Side-chain substitutions in a nanobody directed at a ThiamineS protein

The target was a ThiamineS protein from Desulforamulus. Its binding site comprised a β-strand, one face of a helix and the nearby loops.

Target sequence: MQRKVKVELRGPLTRYAPNLQGGPIWVDLSEHATVGSILSSLGIAREYVSMMVVNGKKAEPSTLLGEGDCLIIFPPVAGG

Starting nanobody sequence: EVQLVESGGGLVQAGGSLRLSCVASGIITDENKMAWYRQPPGNERDWVATIHRSIKMYADSVKGRFTVSRDNAKNTLYLQMNSLEPEDTATYYCWDHDRKIWGQGTLVTVSS

Predicted starting complex, target first:
Amino acid sequence: MQRKVKVELRGPLTRYAPNLQGGPIWVDLSEHATVGSILSSLGIAREYVSMMVVNGKKAEPSTLLGEGDCLIIFPPVAGG
Amino acid sequence: EVQLVESGGGLVQAGGSLRLSCVASGIITDENKMAWYRQPPGNERDWVATIHRSIKMYADSVKGRFTVSRDNAKNTLYLQMNSLEPEDTATYYCWDHDRKIWGQGTLVTVSS
């Protein structure tokens, strides 16, 4: 059974989405994977992330992901 | 110079399945970020799926129907396409993200 996680990127992070729209990106995890492993595969440096949320709760890079989880990644607020 | 060659395209009825292959002339490892894109007739090239290490990513339009995989021993990337719809009609391209190279494409036509 494949684990599917929905990933959404907010604000300027949308440029890291392969579709350039920030989501939804559907991730199928064949092994135990963390929020951090998804960041790495998307090429997002930790310094560009202010907050990560899994199913409405604040998450850490070490947070494990399971089937049906929804991960949202937020950038720092920056002025022009 | 590494080249990518897609194959497996063709004509298939709606509801059917196809498996596409993309063979690389160079070595592919788990660290290589590889992807499938497709270009429907008269439209821009759209992202379909990406594989990097054990992580597989899919566009919303193909979620649950398509599966990307690879066989590093054969330097080959695969796209298993199930429950095909006429809207899946497109030229499918293999993309090596690290090397920034495209394959030549393989045409998939899904008839109703």
């Amino acid at each position: 059974m494949q684990r599917k996680v929905k990933v959404e990127l907010r604000g300027p992070l949308t440029r890291y989405a392969p579709n350039l729209q920030g989501g939804p990106i559907w991730v199928d995890l064949s092994e135990h994977a963390t929020v951090g492993s998804i960041l790495s595969s998307l090429g997002i440096a930790r310094e560009y992330v202010s907050m990560m949320v899994v199913n409405g709760k604040k998450a850490e890079p070490s947070t494990l992901l399971g089937e049906g989880d929804c991960l949202i990644i937020f950038p720092p607020v920056a002025g022009g | 110079e590494v080249q990518l060659v897609e194959s497996g395209g063709g004509l298939v009825q709606a509801g059917g399945s196809l498996r596409l292959s993309c063979v690389a002339s160079g070595i592919i490892t788990d660290e290589n970020k590889m992807a499938w894109y497709r270009q429907p007739p008269g439209n821009e090239r759209d992202w379909v799926a990406t594989i990097h290490r054990s992580i597989k990513m899919y566009a919303d339009s193909v979620k649950g129907r398509f599966t990307v995989s690879r066989d590093n021993a054969k330097n080959t990337l695969y796209l298993q396409m199930n429950s095909l719809e006429p809207e899946d009609t497109a030229t499918y391209y293999c993309w090596d993200h690290d090397r920034k190279i495209w394959g030549q494409g393989t045409l998939v036509t899904v008839s109703s």

All structures and binding outcomes reported here were computed, and none was measured. Residues were numbered sequentially along each chain, without an antibody numbering scheme.

In the starting model, the binder's CDR2 loop paired with the target strand through backbone hydrogen bonds, binder K56 with target D28 and binder Y58 with target W26. Binder K33, H52 and I55 met the helix, and binder M57 spanned helix and strand. From the binder framework, W47 rested against target P18, N19 and I25, while D60 and K63 contacted target W26. Each design was made from, and compared with, the best one so far, termed the template.

Design 1. Once Y58→V was introduced in the binder's CDR2, the predicted interaction weakened sharply. Tyrosine had paired its backbone with target W26 and laid its side chain against target D28. With valine, the complex could not be modelled reliably, so no new contacts could be assigned. The short, branched side chain may have been unable to reach D28.

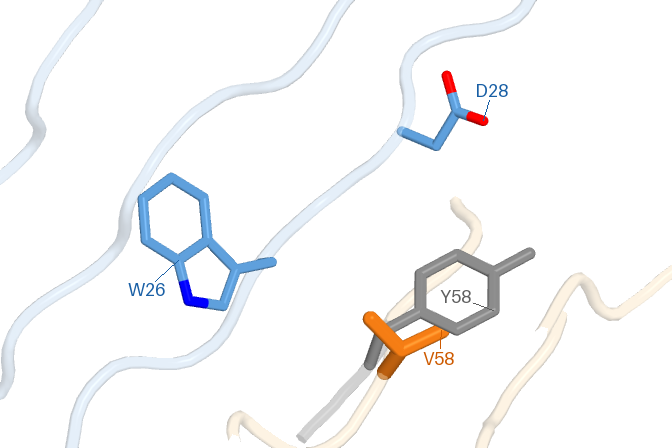
Binder Y58→V beside target W26 and D28, with the old side chain in gray, the new one in orange and target residues in blue. Throughout, dashed lines are the polar contacts of just the one model drawn; the text goes by what most predictions agree on, which may be fewer bonds.

Design 2. Compared with the template, Y58→Q was predicted to bind about equally well. Glutamine kept the backbone bond to target W26, lay against that residue and hydrogen-bonded to target K4 and D28. Binder K56 also gained packing against D28. These contacts plausibly made up for the missing ring, but the substitution was not carried forward.

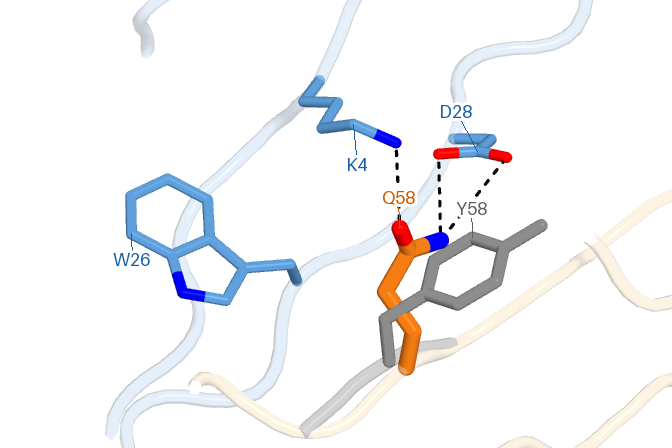
Binder Y58→Q with target K4, W26 and D28.

Design 3. The predicted consequence of K33→I, in CDR1, was a loss in complex formation. Lysine had donated a hydrogen bond to the backbone of target S41 in the helix. Isoleucine, whose side chain has no donor, only grazed target S40 and S41. A new contact between binder M57 and target V27 apparently did not compensate.

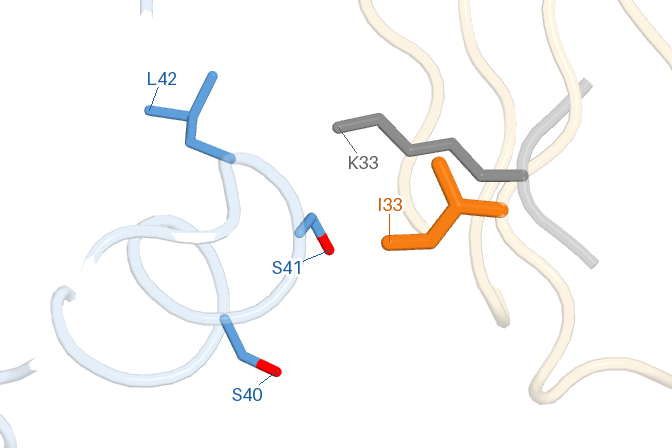
Binder K33→I with target S40, S41 and L42.

Design 4. With H52→L in CDR2, the modelled interaction became much weaker. Histidine had both rested against target S41 and hydrogen-bonded to it, whereas leucine made only marginal contact. This suggested that a polar ring suited the serine in a way that hydrocarbon of similar size did not.

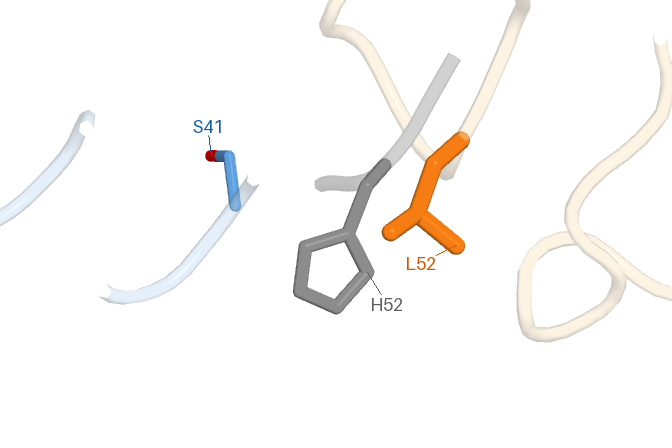
Binder H52→L with target S41.

Design 5. Against the template, R53→E in CDR2 was roughly equivalent in predicted binding. Arginine had only brushed target S40, and glutamate made no persistent target contact. Binder D60 lost its packing against target W26. Tolerance of a charge reversal implied that position 53 contributed little, and arginine was retained.

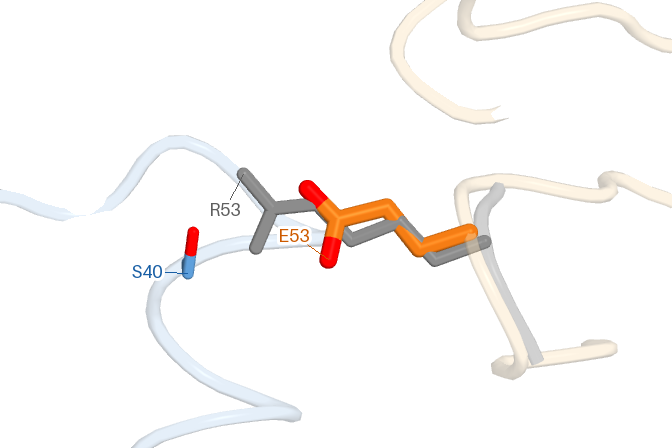
Binder R53→E with target S40.

Design 6. For I55→N in CDR2, the computed result was a large loss in binding. Isoleucine had lain against target S37 and S41 on the helix. Asparagine instead hydrogen-bonded to S41 and the backbone of S37, while binder M57 gained contact with target V27. Burying an amide costs it its bonds to water, and the new bonds probably did not repay both that cost and the lost nonpolar packing.

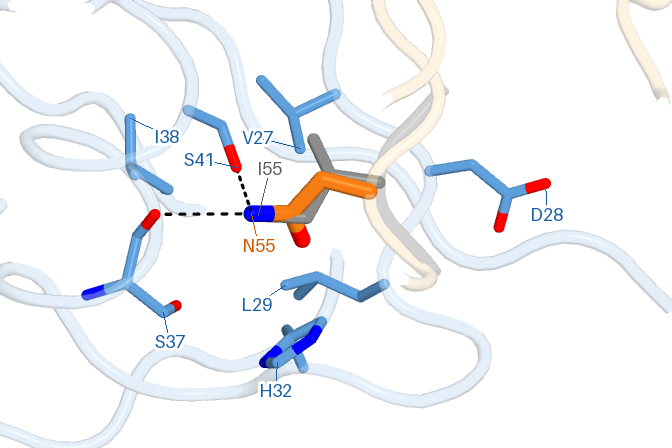
Binder I55→N with target residues including S37, I38 and S41.

Design 7. Once K56→N was introduced in CDR2, the predicted interaction strengthened. Both residues made the same backbone hydrogen bond with target D28. Elsewhere, binder I55 shifted its packing from target S41 to I38, and binder D60 lost packing against target W26. The more hydrophobic partner for I55 may have helped, but the contacts at position 56 did not explain the gain. This design became the template.

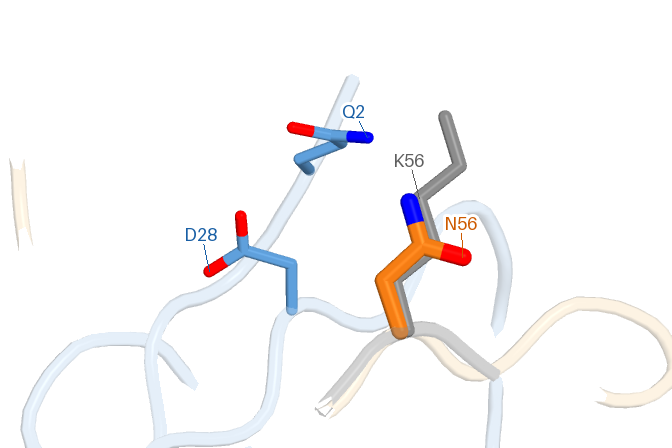
Binder K56→N with target Q2 and D28.

Design 8. Relative to the new template, Y58→F left predicted binding about the same. Phenylalanine preserved both the backbone bond with target W26 and the packing against target D28. The tyrosine hydroxyl therefore appeared dispensable, although the template kept Y58.

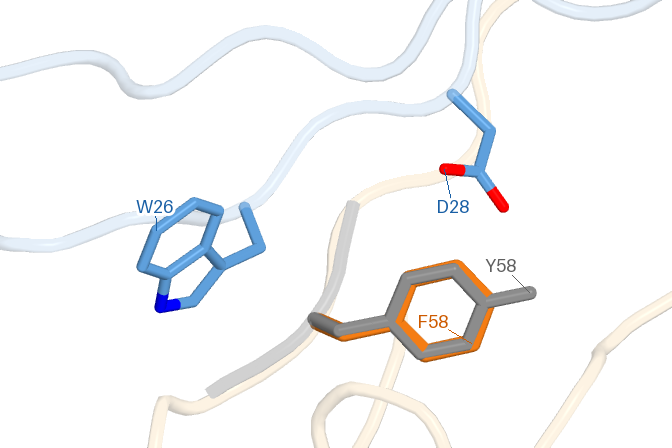
Binder Y58→F with target W26 and D28.

Design 9. The modelled effect of Y58→L on complex formation was a large loss. Leucine retained the backbone bond with target W26 but gave up the contact with target D28, while binder D60 regained packing against W26. Tyrosine, phenylalanine and glutamine had all engaged D28, which suggested that backbone pairing alone was insufficient here.

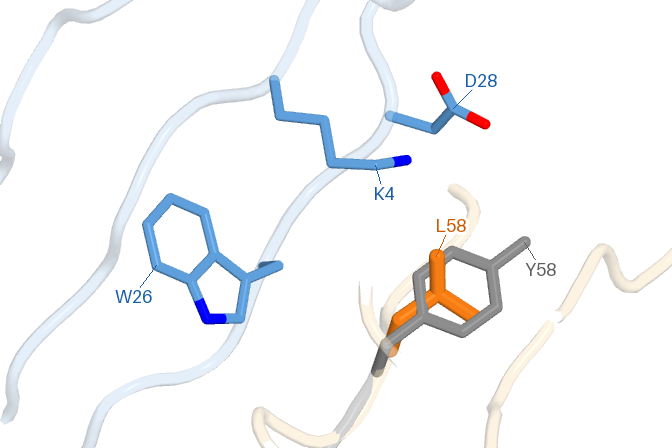
Binder Y58→L with target K4, W26 and D28.

Design 10. After N32→T was made in CDR1, the predicted interaction persisted essentially unaltered. Neither side chain held a stable contact with the target, consistent with a position outside the interface. Binder M57 gained contact with target V27 without evident benefit, and the substitution was not adopted.

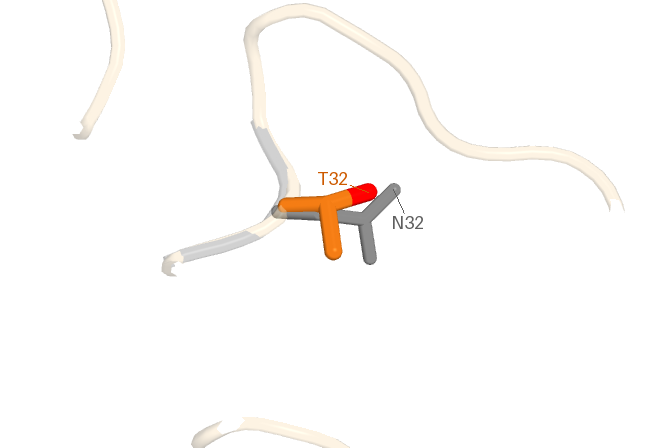
Binder N32→T, with no target residue near enough to be drawn.

Design 11. Set against the template, M57→L in CDR2 was predicted to bind far less well. Methionine had reached from target I25 on the strand to S41 and L42 on the helix. Leucine touched only the strand, at I25 and V27, although binder I55 regained contact with target S41. Since both side chains are hydrophobic, the difference probably lay in methionine's longer, unbranched shape.

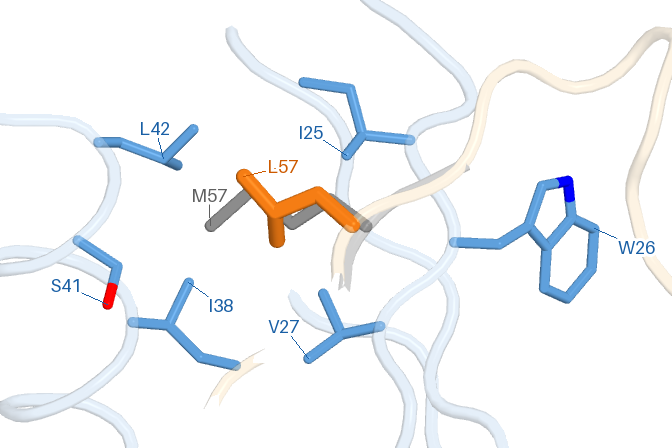
Binder M57→L with target residues including I25, V27, S41 and L42.

Design 12. Y58→P brought a large predicted loss in complex formation. Tyrosine had engaged target W26 and D28, but the proline variant yielded no reliable binding geometry. Proline lacks a backbone amide hydrogen and restricts the chain's conformation, so it probably disrupted pairing with the target strand.

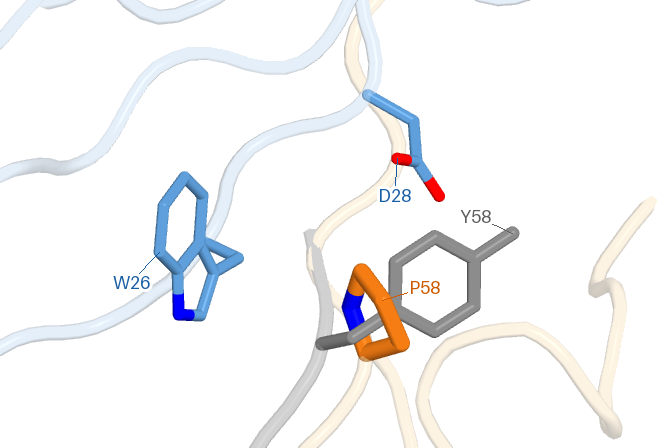
Binder Y58→P with target W26 and D28.

Design 13. Once H52→K was introduced, the computed interaction weakened greatly. Histidine's hydrogen bond and packing with target S41 disappeared, and lysine found no lasting partner. Binder I55 also lost contact with target S37 and I38. New contacts away from the helix, a hydrogen bond from binder Y58 to target D28 and packing of binder K63 against target K4, did not offset this. A flexible donor seemed no substitute for the compact ring.

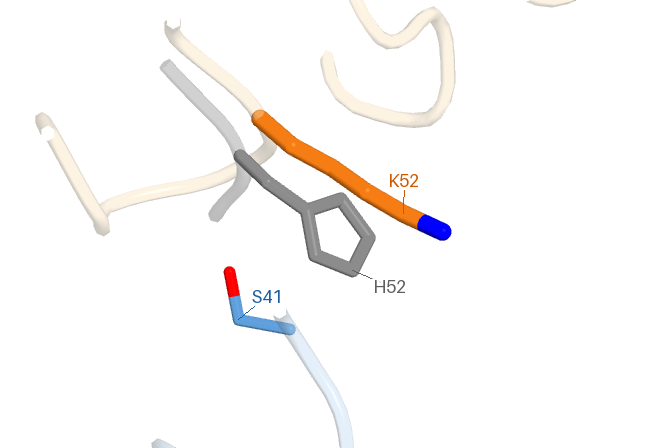
Binder H52→K with target S41.

Design 14. Compared with the template, I55→Q was far worse in predicted binding. Isoleucine had sat against target S37 and I38, whereas the glutamine variant could not be placed on the target with confidence. Together with the asparagine result, this suggested that the helix face preferred a nonpolar side chain here to an amide.

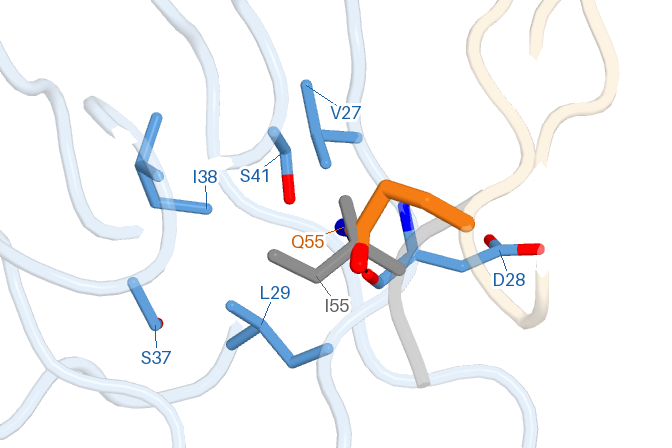
Binder I55→Q with target residues including L29, S37, I38 and S41.

Design 15. The predicted consequence of T50→S in CDR2 was a loss in binding. Both residues only skimmed target P18, but contacts shifted elsewhere. Binder H52 and M57 lost packing against target S41, and binder I55 against target I38, while binder D60 regained it against target W26. The threonine methyl group may have helped to position the residues facing the helix.

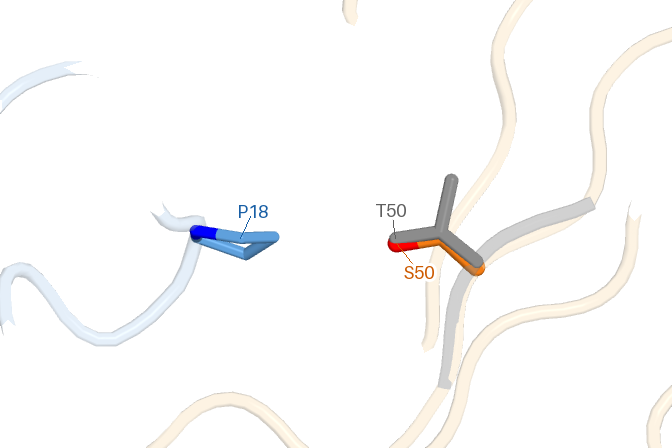
Binder T50→S with target P18.

Design 16. With S54→Y in CDR2, the modelled interaction strengthened. Serine had made only a hydrogen bond from its backbone to target S30. Tyrosine paired backbone to backbone with S30, lay against target E31 and A33 in the loop, and hydrogen-bonded to target S37. Its ring and hydroxyl appeared to bridge loop and helix over a distance that serine could not span. This design became the template.

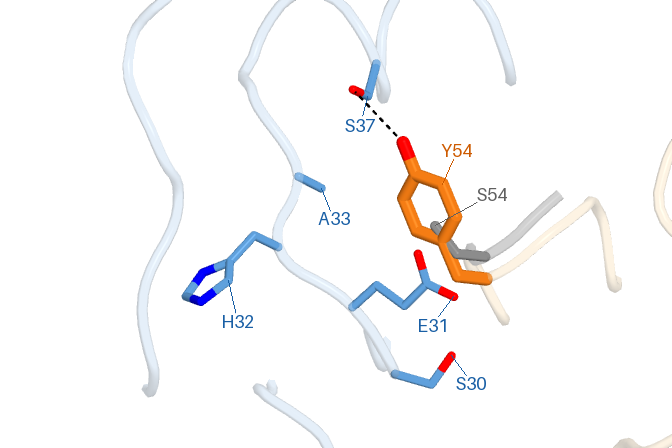
Binder S54→Y with target S30, E31, H32, A33 and S37.

Design 17. Against that template, Y54→V was predicted to bind much more weakly. Valine kept a backbone hydrogen bond to target S30 and contact with target E31, but lost the packing against A33 and the bond to S37. This supported the inference that tyrosine's advantage came from its reach.

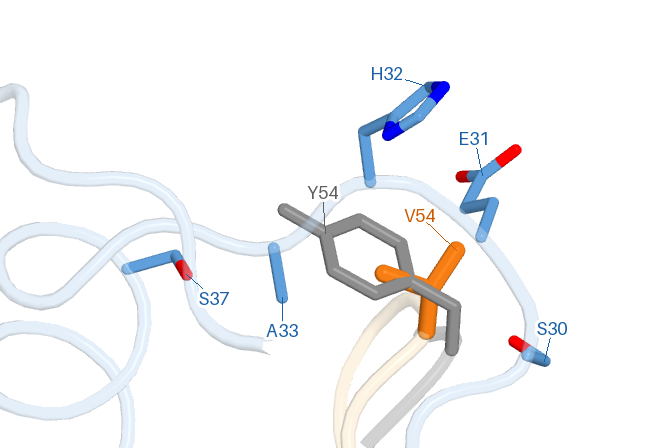
Binder Y54→V with target S30, E31, H32, A33 and S37.

The best design overall was design 16, which carried K56→N and S54→Y. It was predicted to bind far better than the starting nanobody, and its interface was modelled with confidence.

Final nanobody sequence: EVQLVESGGGLVQAGGSLRLSCVASGIITDENKMAWYRQPPGNERDWVATIHRYINMYADSVKGRFTVSRDNAKNTLYLQMNSLEPEDTATYYCWDHDRKIWGQGTLVTVSS

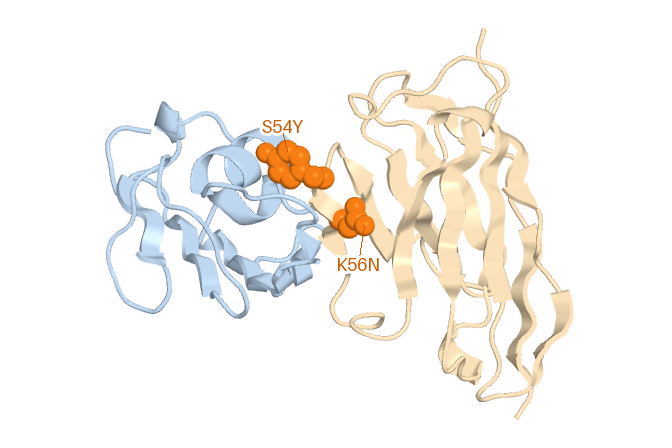
The final complex, with the target in pale blue, the binder in pale orange and the side chains from S54→Y and K56→N as orange spheres.

Taken together, the predictions favored a binder whose CDR2 paired with the target strand while its side chains held the helix. Along the strand, binder positions 56 and 58 supplied backbone bonds to target D28 and W26. Asparagine was preferred to lysine at 56, for reasons that remained unclear. Position 58 accepted tyrosine, phenylalanine or glutamine, each able to engage target D28.

Toward the helix, the predictions favored tyrosine at binder position 54 to link the target loop with S37, isoleucine at 55 against target L29, S37 and I38, and methionine at 57 between target I25 and L42. They also favored keeping binder H52 and K33 as hydrogen-bond partners for target S41, and binder T50 as probable indirect support. Framework residues W47, D60 and K63 completed the interface but were not varied, while binder positions 32 and 53 each tolerated the one substitution tried.

The binder changes to avoid, according to the models, were valine, leucine or proline at 58, amides at 55, leucine or lysine at 52, isoleucine at 33, and side chains of lesser reach or bulk at 50, 54 and 57. Neither a conservative exchange nor an added hydrogen bond ensured that predicted binding would be preserved.